# Tuning a minibinder against a pilus formation protein domain

The target was a pilus formation protein N-terminal domain-containing protein from the Bacteroidota/Chlorobiota group, and the sequence used may cover just one domain. The binding site lay across several beta strands and neighbouring loops, a surface rich in serine, threonine and glycine with scattered hydrophobic side chains.

Target sequence: MRKQRMAYTRSLCGRPVLAATLLVASMGVVQRAAAQVYGSDSHTVTVTVATINVIQVSAGSVSLTITGAGVVAGQDQMSVVDQSTSLLWGTNSSNRKITVSTNLVGALFTLRLVALNPTQGTAMPEVVLSTVANDLLVNVGRTSGSCMLRYTGVALASQGTGTDSHTVTFTISN

Starting binder, a three-helix design of 81 residues: QSEEEEKEIEEIIEELMKPFKELLKAGSGKEKQKFFEKFQKKLQETLKKRGPKMSGEFFAKFLVRFYQRMKEEIEKEKKKQ

Modelled complex:
């Protein structure tokens, strides 16, 4: 120490100190403050807002009917597109993703899905729906967001006729 | 204070529900896409305009209520089919 202090220098009229000044100096300094404070204590206050993850599709069902209309000559593949539904989600957290799956094991035909024009996040390449969840949107942050859903039903002439009934599930998670 | 917060949340939701209802009633093809873009634009503008107020408990309340209202409206439209 010594003179450390930040303090200001000095009159060495050594008797009255005051001195001290300090700092202090300035003025009726520390002593007055000390007389006004006889102790202190503290505690932790924790405020928590619950994590919210909500997700909703805009329709209860989508019907895709594949016909021969629009088949390109020389191709076995037939397809139909539906863009009548939207996906909406909300989260107050960061680094979320949205995955998608179907309940249908052993589908007769292919069902593909892609998110279009999301308000936030990165749409993954079009996925073929299966019972294993696939990423639909990634890098979803704190928002209330939306996108259109494009379903494409695909059938090959070699697959014959029939009907698939999918329950498609969207999940928002980290 | 709390009463003003509740009123503001409901006003925001009502503003968003108008274009959302139009989207649900739209046919297919270009009309559906047109109303989706209208809803999406309104949602983005609302979040941007109200962003400072859209934090903490306000935003949590907004998300829960807005998504509940959208769910109710979707079920209502589903029953018309």

All structures and binding outcomes described here were computed, not measured. Each step mutated the current lead, meaning the best design up to that point, and was compared with it.

## Step 1: I74L

With I74L in the binder's third helix, predicted affinity was much lower. Ile74 had rested against target Gln56 and Ser58, whereas the leucine variant could not be placed on the target with confidence. The two side chains are the same size but branch at different carbons, so shape may have mattered here. The starting design remained the lead.

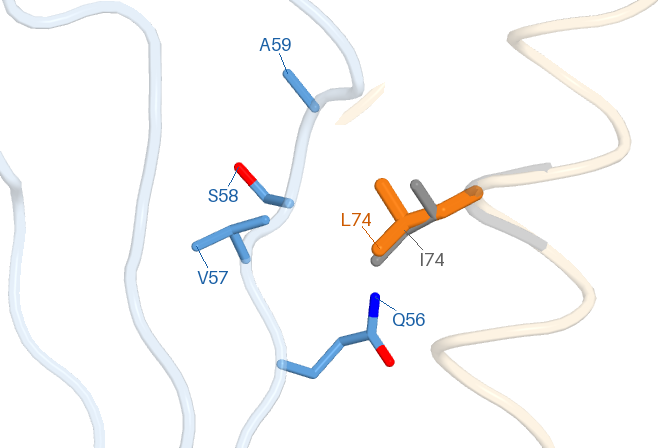
I74L beside target Gln56 and Ser58, with the variant laid onto the earlier pose, the old side chain in gray, the new one in orange and target residues in blue. The close-ups each come from a single predicted structure, whose polar contacts are dashed; a bond that most other predictions lack is treated as absent in the text.

## Step 2: F36Y and M54K

The pair F36Y and M54K greatly reduced predicted binding and was dropped. Binder Phe36, in the second helix, had lain against target Ser86, Ser146, Cys147 and Met148, while binder Met54, in a loop, had no consistent partner. No reliable complex emerged for the variant. Burying a tyrosine hydroxyl may have been costly, but the new lysine could also have been responsible.

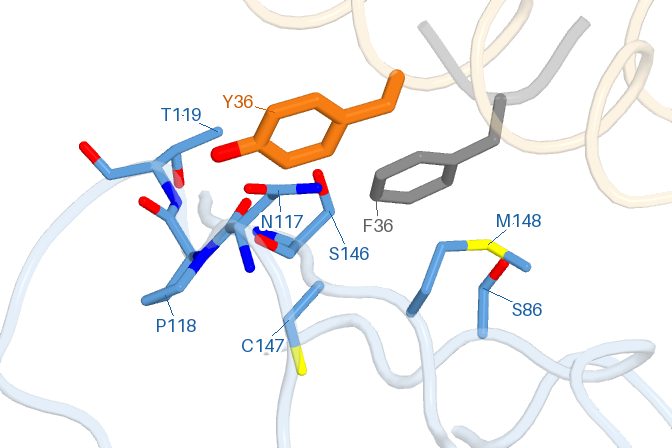
F36Y overlaid on the earlier pose, near target Ser86, Ser146, Cys147 and Met148.

## Step 3: Y67D

Y67D, in the third helix, was expected to hurt binding badly. Binder Tyr67 had contacted target Val54, Leu88, Trp89 and Gly90, with hydrogen bonds to Ser144 and the backbone of Trp89 and Gly90. With aspartate, the binding mode became uncertain. A short, charged side chain probably could not cover the same surface, and the lead kept its tyrosine.

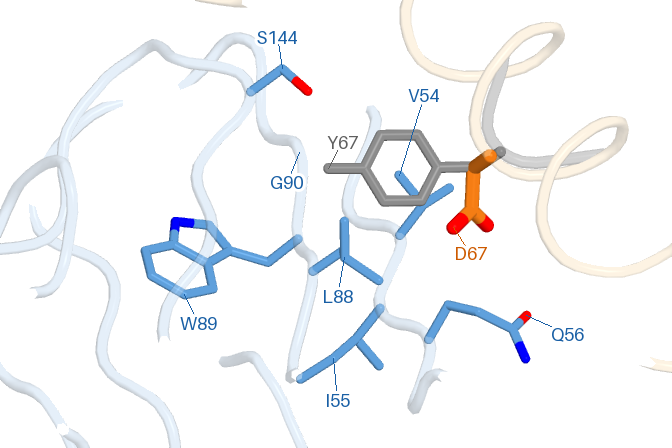
Y67D on the earlier pose, with target Val54, Leu88, Trp89, Gly90 and Ser144.

## Step 4: G56E

The G56E variant was predicted to bind more tightly and became the current lead. Binder Gly56, in the third helix, had only grazed target Val49. Glutamate kept that light contact and also brushed target Arg142. Attraction between opposite charges may have contributed, as may glutamate's greater tendency to form a helix, though such faint contacts could not settle the cause.

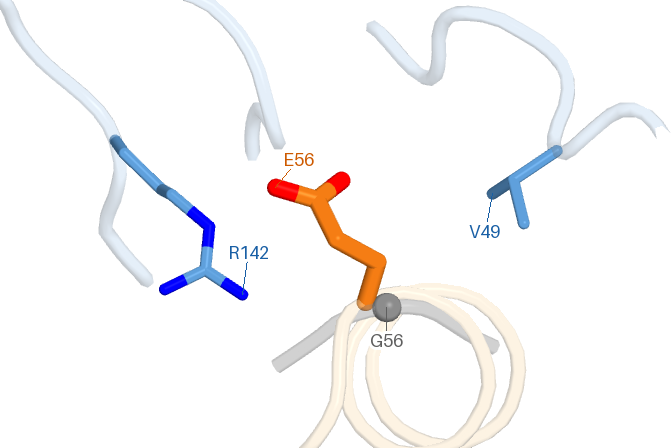
G56E next to target Val49 and Arg142.

## Step 5: L47N and M70Q

Together, L47N and M70Q improved predicted binding, and both were carried forward. In the binder's second helix, Leu47 had leaned on target Ser144, whereas Asn47 hydrogen-bonded to that residue's backbone. In the third helix, Met70 had touched target Leu88, whereas Gln70 hydrogen-bonded to target Gln56. Amides plausibly suited these polar partners, but neither mutation was tested alone.

Other contacts shifted too. Binder Leu43 reached target Gly145, and the backbones of binder Met54 and Tyr67 bonded to target Arg142 and Gln56, respectively. Binder Phe36 lost touch with target Ser146, binder Gln40 lost its bond to the Ser146 backbone, and binder Val64 left target Ile52.

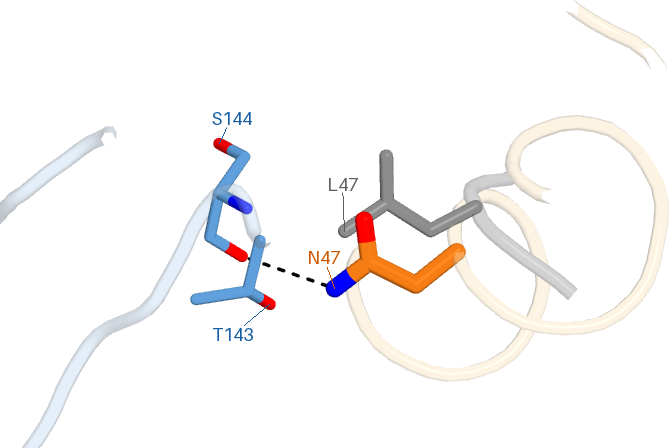
L47N alongside target Thr143 and Ser144.

## Step 6: Q33R

Predicted affinity was lower with Q33R, so the lead was retained. Binder Gln33, in the second helix, had skimmed target Gln83 and Met148, and arginine skimmed only Gln83. Binder Gln40 traded its hydrogen bond with the target Ser146 side chain for one with the backbone, and binder Val64 returned to target Ile52. These small changes did not clearly explain the decline.

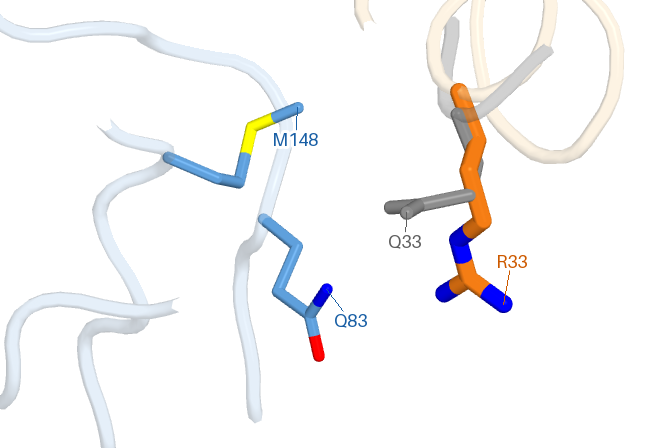
Q33R near target Gln83 and Met148.

## Step 7: F36I

The F36I variant was predicted to bind far more weakly and was set aside. In the current lead, binder Phe36 sat against target Cys147 and Met148, but isoleucine gave no dependable arrangement of the two proteins. Since isoleucine is also hydrophobic, the result suggested a need for the reach or flat face of the ring.

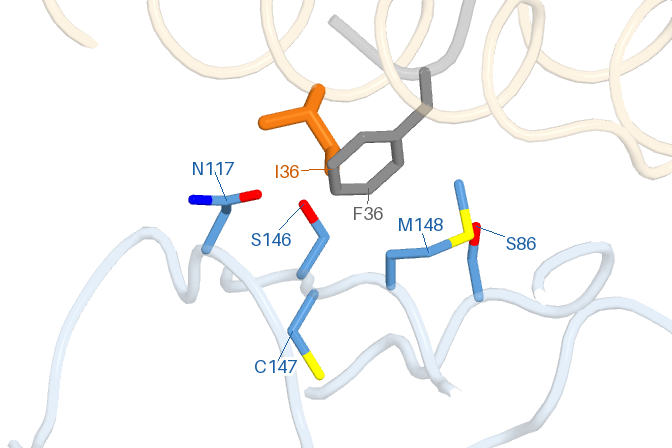
F36I superimposed on the earlier pose, facing target Ser146, Cys147 and Met148.

## Step 8: Y67V

Y67V sharply reduced predicted binding and was not kept. Binder Tyr67 had spanned target Val54, Gln56, Leu88, Trp89 and Gly90, with side-chain hydrogen bonds to Ser144 and the backbone of Trp89 and Gly145. The valine variant had no well-defined position on the target. Like aspartate, valine is much shorter than tyrosine, so lost reach was a likelier common cause than charge.

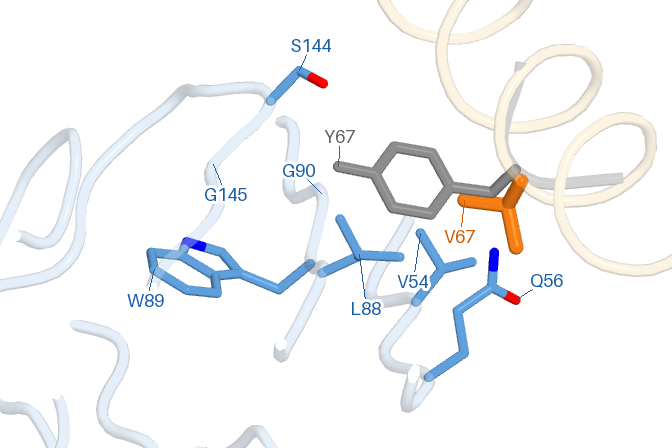
Y67V placed on the earlier pose, among target Val54, Gln56, Leu88, Trp89, Gly90 and Ser144.

## Step 9: F39T

For F39T, in the second helix, predicted affinity fell steeply, and the lead stood. Binder Phe39 had pressed against target Leu88, one of the site's larger hydrophobic side chains. The threonine variant yielded no trustworthy complex. A small polar residue probably left that leucine poorly covered and may also have loosened the binder's own core.

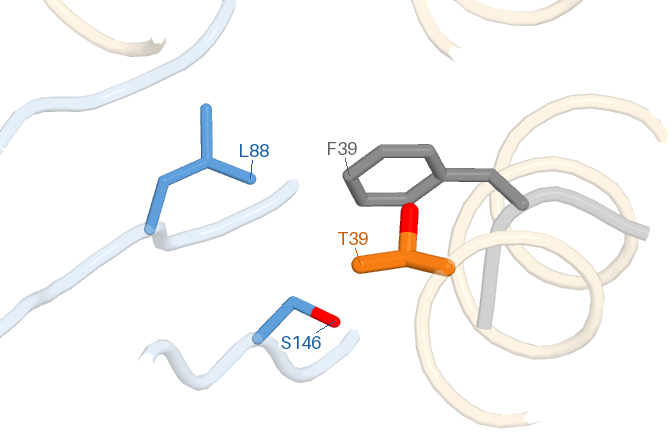
F39T on the earlier pose, close to target Leu88 and Ser146.

## Step 10: L23Y

L23Y, in the first helix, was expected to help binding and joined the current lead. Binder Leu23 had scarcely reached target Ser86. Tyrosine lay against target Ser58 and Ser86, hydrogen-bonded to both, and also bonded to the backbone of Ser84 and Ser86. A long ring tipped with a hydroxyl appeared well matched to this serine-rich patch.

Elsewhere, binder Phe36 regained target Ser146, binder Gln40 recovered its bond to the Ser146 backbone, and binder Val64 met target Ile52 again. The backbone bond from binder Met54 to target Arg142 disappeared.

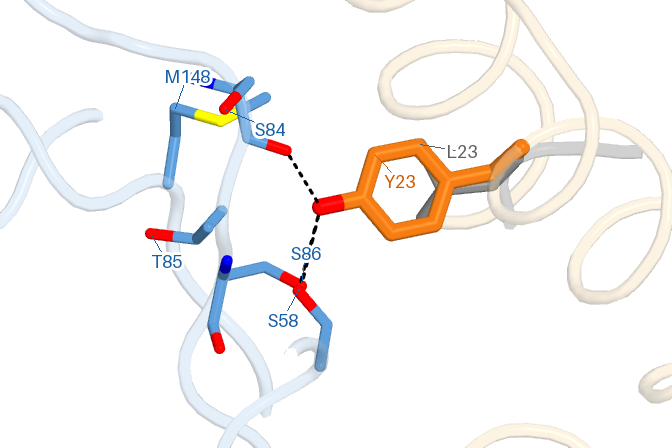
L23Y with target Ser58, Ser84 and Ser86.

## Step 11: Q33L

Predicted binding was greatly reduced by Q33L, which was discarded. Leucine made the same glancing contacts with target Gln83 and Met148 as binder Gln33 had. Farther away, however, binder Asn47 lost its hydrogen bond to the target Ser144 backbone, and binder Tyr67 and Gln70 lost theirs to target Gln56. The local contacts did not reveal why.

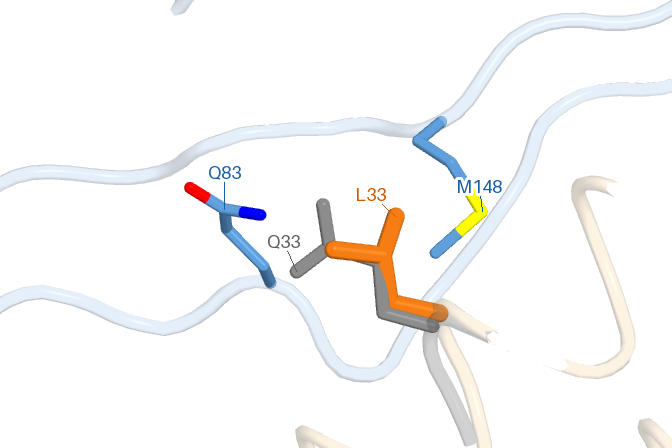
Q33L beside target Gln83 and Met148, with the old binder laid onto the new pose.

## Step 12: Q33M and Q70G

Combining Q33M with Q70G gave much lower predicted affinity, and neither was adopted. Binder Gln33 had lightly touched target Gln83 and Met148, and binder Gln70 had hydrogen-bonded to target Gln56. The variant's placement was unresolved. Glycine lacks a side chain for that bond and tends to destabilize helices, but this step could not apportion the loss.

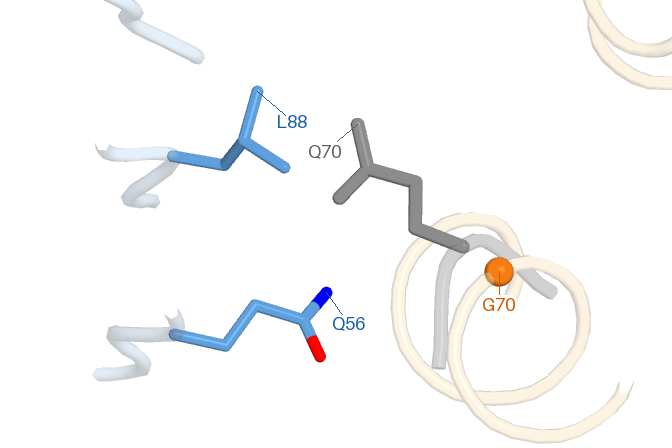
Q70G overlaid on the earlier pose, near target Gln56 and Leu88.

## Step 13: Q33M

On its own, Q33M was also expected to hurt binding severely, leaving the lead as it was. It too gave no credible complex, so methionine was enough to cause a large predicted loss, and the effect of Q70G remained unknown. Binder Gln33 had now outperformed arginine, leucine and methionine, which its marginal contacts with target Gln83 and Met148 did not explain.

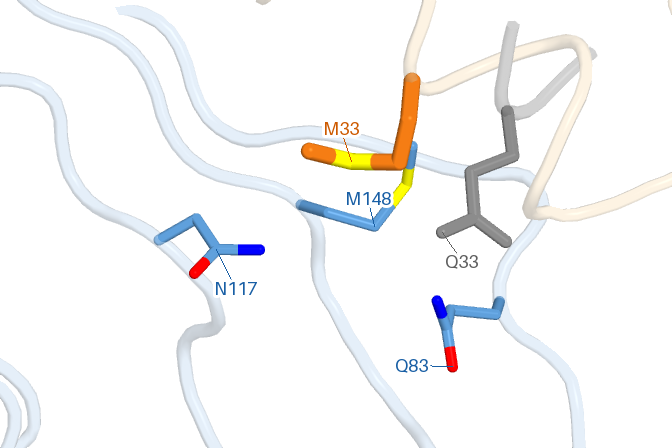
Q33M on the earlier pose, with target Gln83, Asn117 and Met148.

## Step 14: Y67N

With Y67N, the binder was predicted to bind much more weakly, and tyrosine stayed. In the current lead, binder Tyr67 lay along target Val54, Ile55 and Gln56, bonding to the Ile55 backbone and, through its own backbone, to Gln56. The asparagine variant could not be positioned reliably. Charged, hydrophobic and neutral polar replacements had all fared poorly, and all were smaller, which pointed to the large ring.

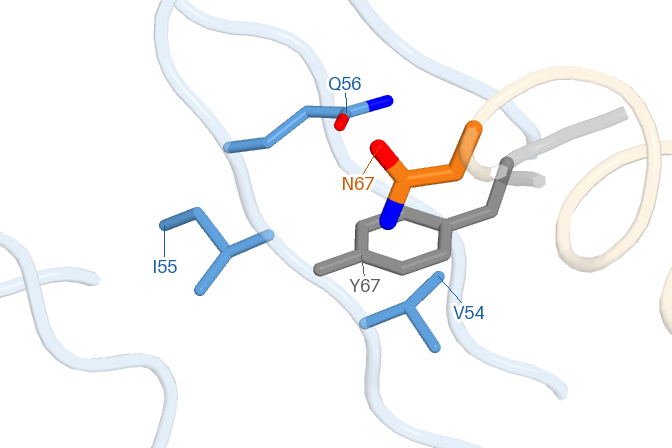
Y67N superimposed on the earlier pose, beside target Val54, Ile55 and Gln56.

## Step 15: E56D

E56D left predicted binding essentially unchanged, and the lead kept glutamate. By this stage binder Glu56 formed a salt bridge with target Arg142, and aspartate formed one too. The negative charge seemed to matter more than side-chain length.

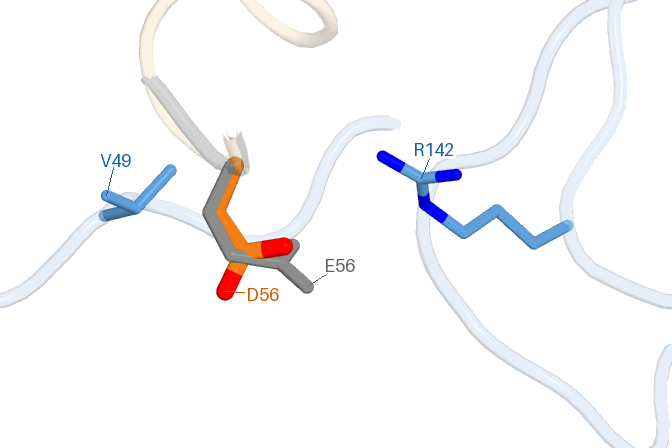
E56D near target Val49 and Arg142.

## The resulting design

The best design carried L23Y, L47N, G56E and M70Q. Its predicted binding was greatly improved over the start, and its interface was modelled with confidence.

Final sequence: QSEEEEKEIEEIIEELMKPFKEYLKAGSGKEKQKFFEKFQKKLQETNKKRGPKMSEEFFAKFLVRFYQRQKEEIEKEKKKQ

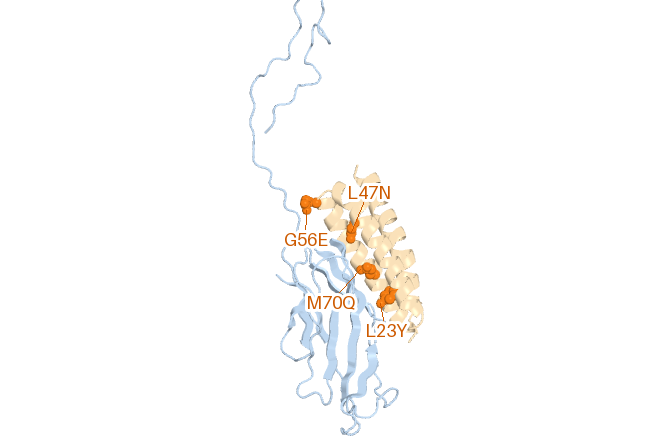
The whole final complex, with the target in pale blue, the binder in pale orange and side chains that differ from the start as orange spheres.

## What this target wants from a binder

The predictions favored large aromatic side chains against the strands: binder Phe36 over target Cys147 and Met148, Phe39 on target Leu88, and Tyr67 along target Val54 to Gln56. Binder Ile74, against target Gln56 and Ser58, was preferred to leucine. Binder Phe20, Gln40, Leu43, Phe59 and Leu63 also carried the modelled interface but were never varied.

Around these residues, the predictions favored polar groups with matching partners: tyrosine at binder position 23 for target Ser58 and Ser86, and an acidic residue at binder position 56 for target Arg142. Binder Asn47 and Gln70, bonding to target Ser144 and Gln56, were favored as a pair.

The predictions argued against shrinking the aromatic residues at binder positions 36, 39 and 67, and against replacing binder Gln33, even though it made little contact with the target.